The target was a SnoaL-like domain-containing protein from Rhodococcus. Its site lay between helices rich in phenylalanine and a largely hydrophobic set of strands, with some polar and charged residues among them.

Target sequence: MIGTHSITETSLGGDTERFLAFVSPEVVVEEPEFLSYGGKYQGFAGFQELFATLASKFDLAGMTVDRLVVDGDYVCAFGRVPILGGDDLVSFAERSIFENGKVTNFRVYLYDTGDLGVGRDPERLVL

Starting design, a helical minibinder of 93 residues: SEKKPLLNFFLIIFITIYVHRRNKSGNNISADEPSKKGIELWKKVSEVVDENEEHVDEVLDLISDVLEAADDPEAQEKALDKLEKRLKELLKQ

Predicted complex (target, then binder):
Amino acid sequence: MIGTHSITETSLGGDTERFLAFVSPEVVVEEPEFLSYGGKYQGFAGFQELFATLASKFDLAGMTVDRLVVDGDYVCAFGRVPILGGDDLVSFAERSIFENGKVTNFRVYLYDTGDLGVGRDPERLVL
Amino acid sequence: SEKKPLLNFFLIIFITIYVHRRNKSGNNISADEPSKKGIELWKKVSEVVDENEEHVDEVLDLISDVLEAADDPEAQEKALDKLEKRLKELLKQ
Repeated sequence: MIGTHSITETSLGGDTERFLAFVSPEVVVEEPEFLSYGGKYQGFAGFQELFATLASKFDLAGMTVDRLVVDGDYVCAFGRVPILGGDDLVSFAERSIFENGKVTNFRVYLYDTGDLGVGRDPERLVL
Repeated sequence: SEKKPLLNFFLIIFITIYVHRRNKSGNNISADEPSKKGIELWKKVSEVVDENEEHVDEVLDLISDVLEAADDPEAQEKALDKLEKRLKELLKQ
């Protein structure tokens, strides 16, 4: 059991649970495998874990979205996010898949990793 | 604002859902309309967080109303108008 607290109890308040109503409890978020935090994050507990990790590495307050494209149940958001503590700006795409009106999968793609470190050998993968 | 990192984490999800719903409703005038509107909403919400943090929870409730009305185009448009009107009011303060 992953605690009695949801992401909403560590987040913007009680009503943020309404956003999760449109996300499947079986959702999987896929981060690039070559990142130190890469892999799959399952369900709402996975969202909490991922948010904590992302907040430790990115300046999420500086994140922007440039464009969204949609084709049926596929939506892709293109944006940029600064690396925390530096000037590097990482370009990303986040592809979402909808099933029965809910998001079941997010997959993140990175154009440039900067100095985030990747995989099991950060020195090799950063280059 | 202390809430902005968490807000941006959820806001990308919000505008993704919004664009999907608007596309499925068939109310698009062009392929770019939902993307432009979603990004406009993002920017305005982000600005309220920076300038009117005490009203952030109210804005999040209005966003939720837009999402909950997704299967009724007329109700969704009314909820969107309410959200946009309120954002405009808050940004004048």

All structures and binding outcomes here were predicted by computer, not measured. Each round altered the baseline, meaning the best design up to that point, and changes always refer to the binder.

## Round 1: N8K, F10Y

N8K and F10Y made predicted binding stronger and formed the new baseline. In helix 1, Phe10 had only grazed target Leu20, whereas Tyr10 rested on target Thr16 and Phe19. Lys8 kept the backbone hydrogen bond to target Ala61 and traded the one to Leu60 for packing. Fuller packing may explain the gain, though neither change was tested alone.

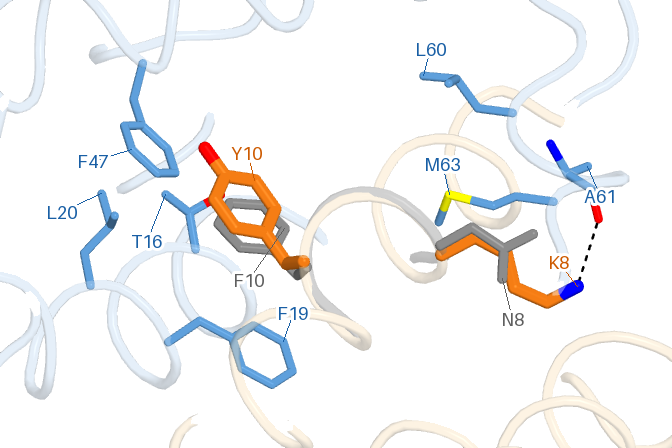
F10Y and N8K, with old side chains gray and new ones orange, beside target Thr16, Phe19, Leu60 and Ala61 in blue. Each close-up shows one of several predicted models, with close polar atoms joined by dashes; only those that persist from model to model count as bonds in the text.

## Round 2: P5R, L6V, L7W, W42L

After P5R, L6V, L7W and W42L, the computed affinity was far lower. The shorter Val6 lost target Leu12, and Leu42 in helix 2 lost target Met63 and Thr64. Arg5 made only glancing contact. Trp7 reached target Phe19, apparently too little compensation.

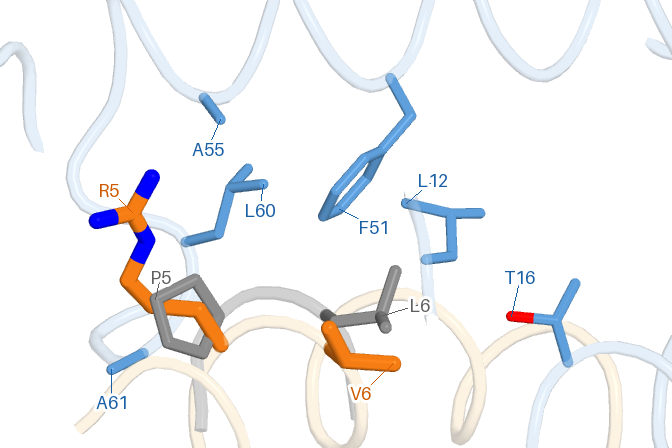
L6V and P5R near target Leu12, Phe51 and Ala61.

## Round 3: I12N, F14V, V19L, E68S

For the I12N, F14V, V19L and E68S variant, predicted binding strength shrank sharply. Binder Ile12 had nestled among target Met63, Val65, Ala77 and Phe92. Asn12 kept only Val65 and hydrogen-bonded to target Glu94. The other changed positions kept their partners, so a polar amide in this greasy pocket was the likeliest cause.

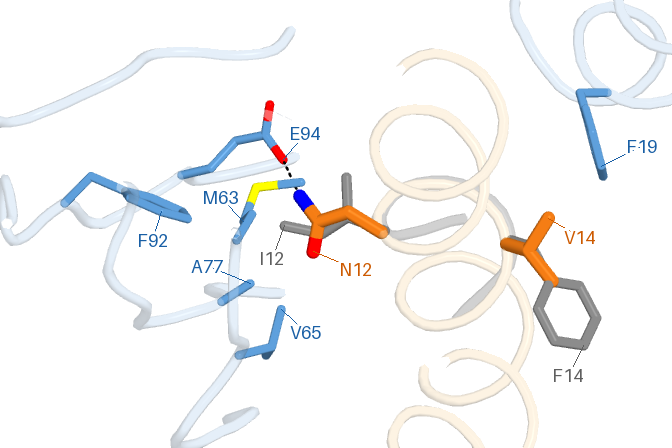
I12N and F14V with target Phe19, Val65, Phe92 and Glu94.

## Round 4: Y10W, F14M, L67F, E68D

Swapping in Y10W, F14M, L67F and E68D left an about equally good predicted binder, and the baseline stood. Trp10 exchanged target Phe19 for Leu20 and Phe47, while Phe67 in binder helix 3 picked up that same Phe19 and Met14 retained it. This patch seemed to accept several hydrophobic arrangements.

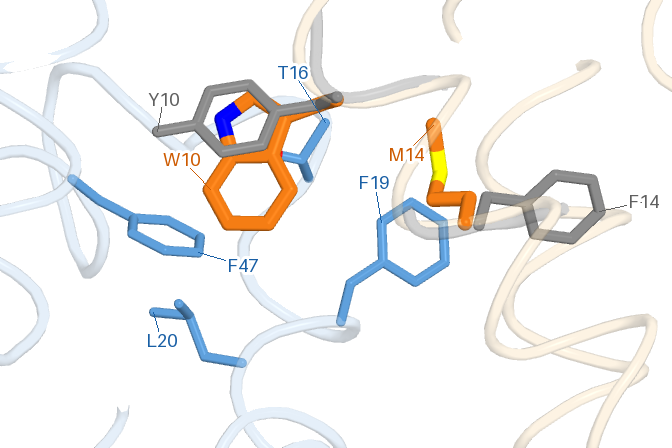
Y10W and F14M beside target Thr16, Phe19, Leu20 and Phe47.

## Round 5: E2L, T16D, N23D, G38Y

The E2L, T16D, N23D and G38Y changes seemed to hurt predicted binding badly. The binder could not be placed reliably, so there were no new contacts to interpret. Its Thr16 had lain against target Val75 and Phe98, and its Asn23 against target Val70. Burying carboxylates on such surfaces would plausibly be costly.

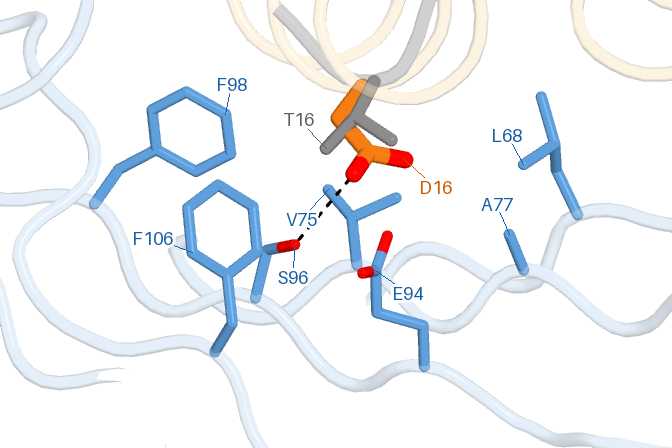
T16D with target Val75, Glu94 and Phe98.

## Round 6: P5Y, W42F

P5Y and W42F made modelled binding weaker. Tyr5 still met target Ala61, and Phe42 still covered target Met63, Thr64 and Val65, so the local contacts did not explain the decline. Elsewhere, binder Phe14 lost target Phe19, and target Val65 passed from binder Ile39 to Ile15.

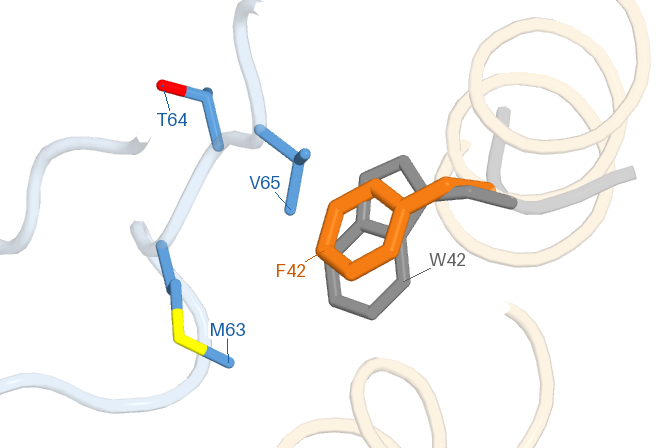
W42F against target Met63, Thr64 and Val65.

## Round 7: E2M, H20Y, N23Y, W42F

After E2M, H20Y, N23Y and W42F, predicted affinity was higher, and all four entered the baseline. Met2 reached target Phe51, where glutamate had found no lasting partner. Tyr20 preserved histidine's packing and its hydrogen bond to target Asp73, while Tyr23 offered target Val70 a broader, aromatic surface. Phe42 kept tryptophan's partners. Having appeared in both a loss and a gain, it could not be credited alone.

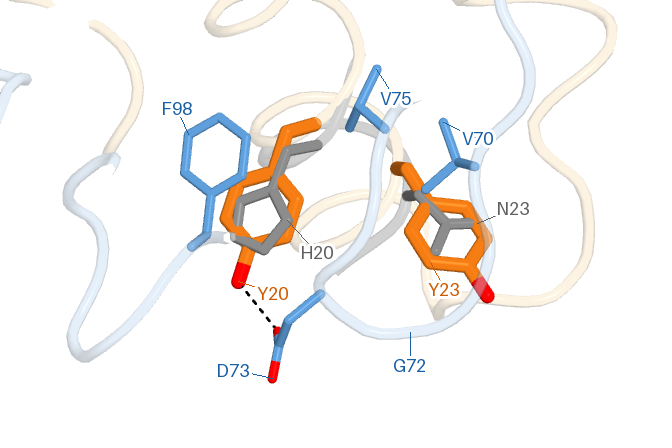
H20Y and N23Y near target Val70, Asp73, Val75 and Phe98.

## Round 8: F42R, E68R

For the F42R and E68R variant, computed binding strength fell. Arg42 hydrogen-bonded to the backbone of target Met63 but gave up the ring's packing there and on Thr64. In the baseline, binder Glu68 had paired with target Arg18 and leaned on Phe22. Reversing its charge removed the salt bridge, so either change could have contributed.

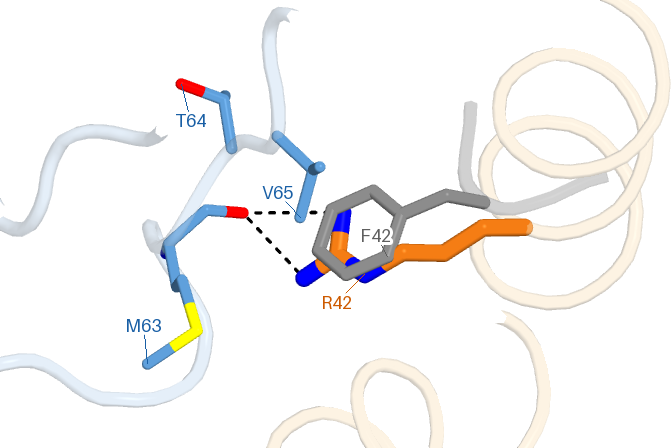
F42R beside target Met63, Thr64 and Val65.

## Round 9: F9V, I15Y, I39M, D50Y

Introducing F9V, I15Y, I39M and D50Y left a far weaker predicted binder. Val9 fell short of target Leu54, and Met39 left target Arg67 and Leu68 for Val65. Tyr15 kept its partners and Tyr50 reached target Ala61. The unchanged binder Ile12 lost target Ala77 and Phe92, suggesting that helix 1 sat less snugly.

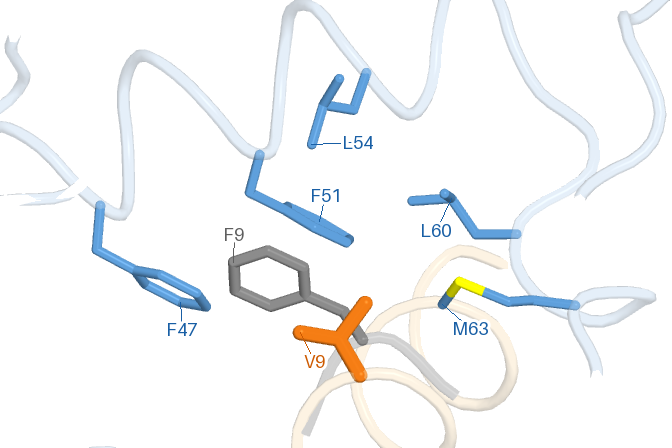
F9V with target Phe47, Phe51 and Leu54.

## Round 10: M2Y, F9L, Y23K, E68D

The M2Y, F9L, Y23K and E68D changes appeared to harm predicted binding. Tyr2 lost methionine's contact with target Phe51, and Asp68, perhaps too short, no longer paired with target Arg18. Leu9 traded target Phe47 for Leu60, while Lys23 stayed on target Val70.

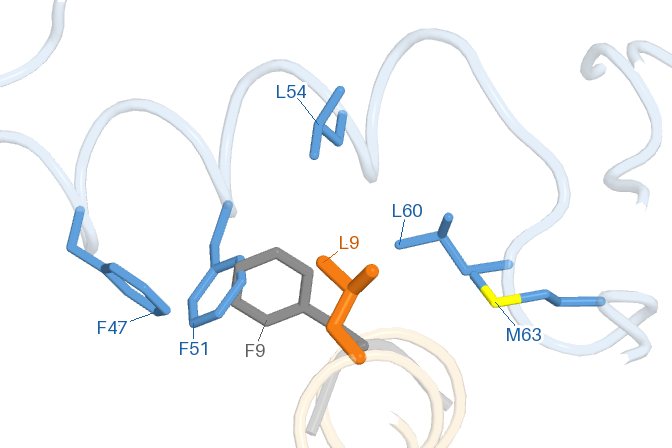
F9L among target Phe47, Phe51, Leu54 and Leu60.

## Round 11: F9A, D61F

F9A and D61F made little difference to predicted binding and were not kept. Ala9 lost target Phe47 and Leu54 but retained Phe51. Phe61 gave up a salt bridge to target Arg18, yet replaced a like-charge encounter with target Asp15 by packing. Either the effects cancelled or the ring at position 9 mattered less than its contacts implied.

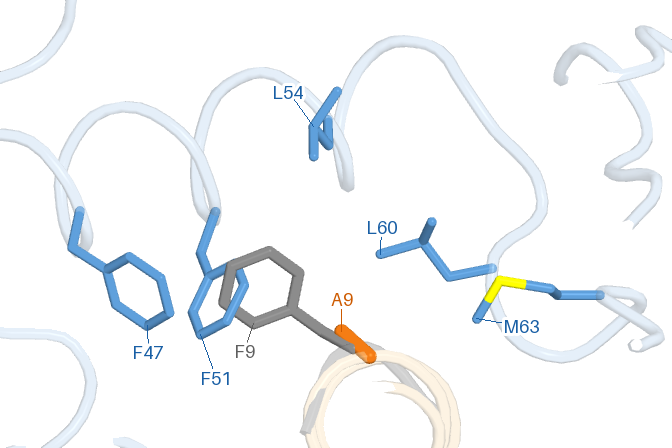
F9A near target Phe47, Phe51 and Leu54.

## Round 12: P5N, T16Q, S35Q, I39V

After P5N, T16Q, S35Q and I39V, modelled affinity was higher, and this became the baseline. Asn5 hydrogen-bonded to the backbone of target Leu60 and Ala61, which proline had not. The longer Gln16 bonded to target Glu94 and Ser96 while lying against Val75 and Ala77. In helix 2, Gln35 spread across target Leu68 to Val70, and Val39 added target Asp66. Gaining hydrogen bonds without sacrificing packing probably helped.

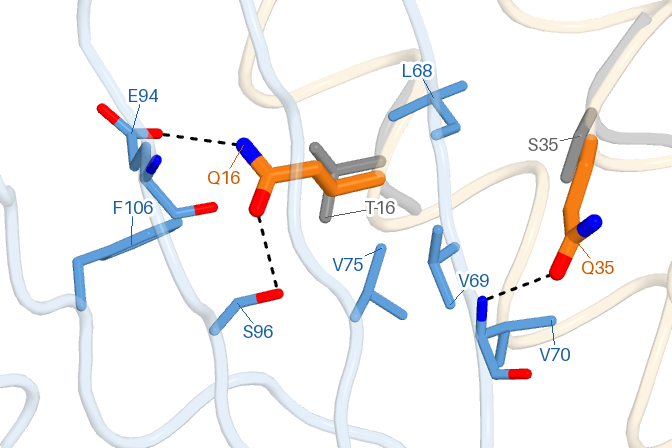
T16Q and S35Q with target Leu68, Val70, Glu94 and Ser96.

## Round 13: I12L, K36E

For the I12L and K36E variant, predicted binding strength persisted, so the baseline stayed. Binder Leu12 held target Met63 and Phe92 but lost Val65 and Ala77, hinting that hydrophobic character mattered more than exact shape. Position 36 had no stable target partner with either charge.

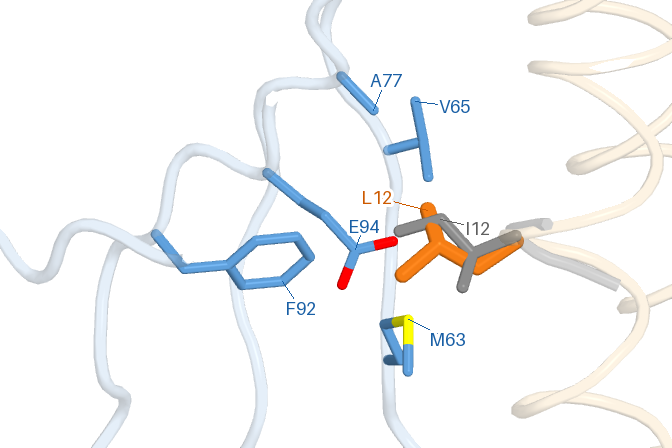
I12L among target Met63, Val65, Ala77 and Phe92.

## Round 14: M2A, L6M, Y10L, F14Q

Swapping in M2A, L6M, Y10L and F14Q gave a comparable predicted binder, which was not adopted. Ala2 largely withdrew from target Phe51, but Met6 kept leucine's partners, Leu10 added target Leu12, and Gln14 remained on target Phe19. Coverage of the target helices thus mostly survived.

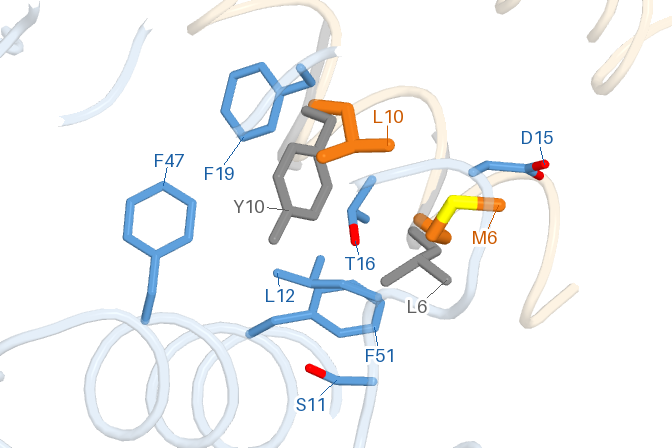
Y10L and L6M beside target Leu12, Phe19 and Phe51.

## Round 15: F9W, Y10F, R21L, K24R

The F9W, Y10F, R21L and K24R changes seemed to do little to computed binding and were dropped. Trp9 and Phe10 widened their hydrophobic contacts, both reaching target Ile7, and Leu21 stayed on target Phe22. Arg24 lost the salt bridge to target Asp73, possibly offsetting the extra packing.

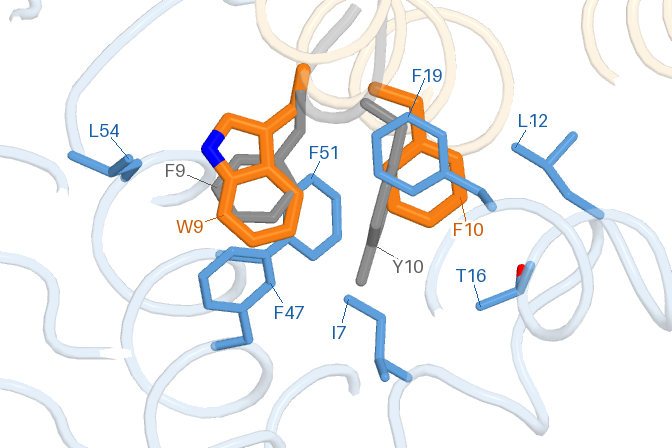
F9W and Y10F near target Ile7, Phe19, Phe47 and Phe51.

## Round 16: I17L, Y20I, F42Y, E68K

I17L, Y20I, F42Y and E68K made predicted binding weaker. Leu17 and Tyr42 kept their predecessors' contacts and added others. However, Ile20 could not hydrogen-bond to target Asp73, Lys68 lost target Arg18 and Phe22, and binder Gln16 lost its bond to target Glu94. The polar losses offered the likeliest explanation.

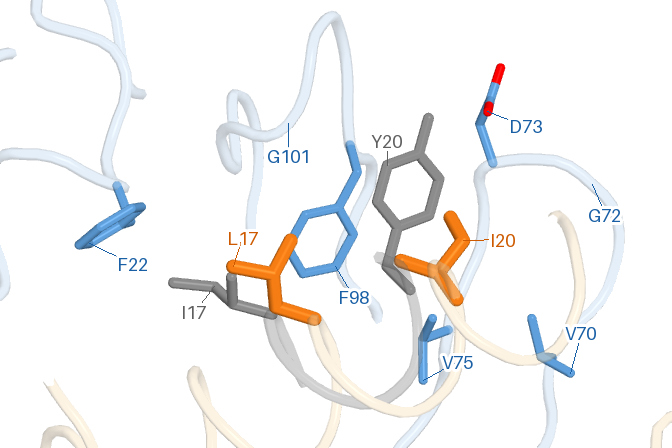
Y20I and I17L with target Phe22, Asp73 and Phe98.

## Round 17: Q16M, K24N, L60V, S64D

After Q16M, K24N, L60V and S64D, expected affinity was lower. Met16 touched target Glu94 and Ser96 without hydrogen bonds, perhaps leaving those groups unsatisfied. Asn24 traded the salt bridge with target Asp73 for a backbone bond to Gly72, and binder Val60 lost target Phe19. Asp64 paired with target Arg18, but binder Asp65 stopped doing so.

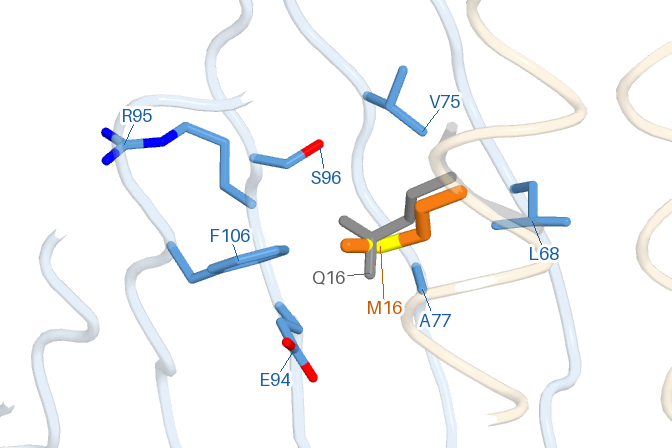
Q16M beside target Val75, Glu94, Ser96 and Phe106.

## Round 18: K8P, F9R, F42S, L60F

For the K8P, F9R, F42S and L60F variant, predicted binding strength shrank. Pro8 lost the backbone bonds to target Ala61 and Met63 and may have strained helix 1. Ser42 merely brushed target Val65. Arg9 formed a salt bridge with target Glu94 and Phe60 added target Asp15, apparently without making up the difference.

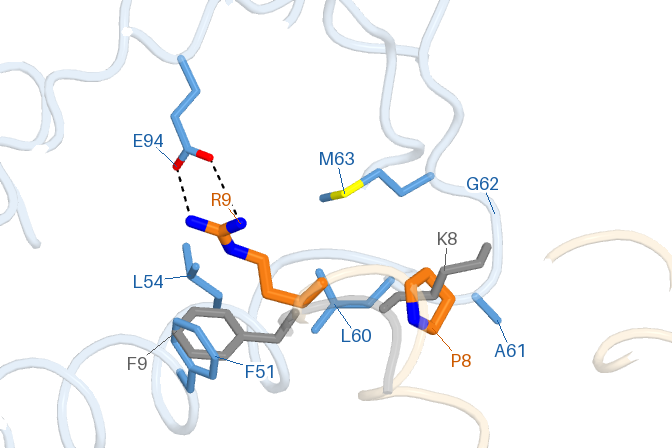
F9R and K8P near target Phe51, Ala61, Met63 and Glu94.

## What the predictions favored

The best design came from round 12 and carried E2M, P5N, N8K, F10Y, T16Q, H20Y, N23Y, S35Q, I39V and W42F. Its predicted binding was far better than that of the start, and its interface was confidently modelled.

Final sequence: SMKKNLLKFYLIIFIQIYVYRRYKSGNNISADEPQKKGVELFKKVSEVVDENEEHVDEVLDLISDVLEAADDPEAQEKALDKLEKRLKELLKQ

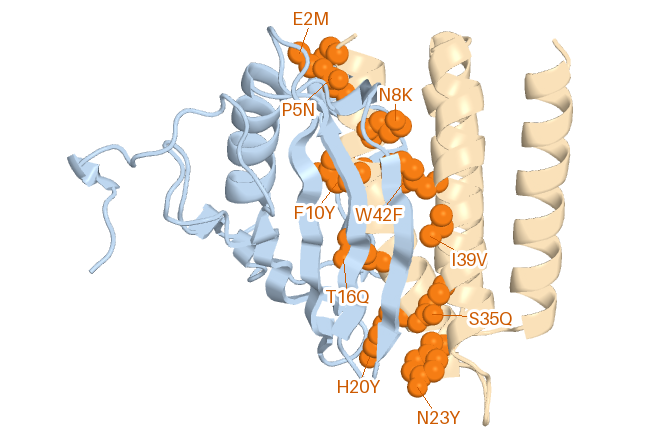
The final complex, with the target pale blue, the binder pale orange and side chains that differ from the start as orange spheres.

Because changes came in groups, the preferences of single positions remained inferences. Binder helix 1 carried most of the interface. The predictions favored a hydrophobic residue at 12 for the pocket around target Phe92, flanked by the untested Ile13 and by isoleucines at 15 and 17. They also favored side chains that both packed and hydrogen-bonded: Asn5 and Lys8 to the target backbone around Ala61, Gln16 to target Glu94 and Ser96, and Tyr20 to target Asp73, which also paired with binder Lys24. Positions 10 and 14 tolerated variety, while position 9 showed no simple size rule.

In helix 2, the predictions favored Gln35 and Val39 along the target strand, with phenylalanine or tryptophan at 42. In helix 3, they favored hydrophobic residues at 60, 63 and 67 over target Phe19 and Phe22, and Glu68 facing target Arg18. They disfavored designs with asparagine at 12, aspartate or methionine at 16, proline at 8, a bulky residue at 5, a small or charged one at 42, or a positive charge at 68.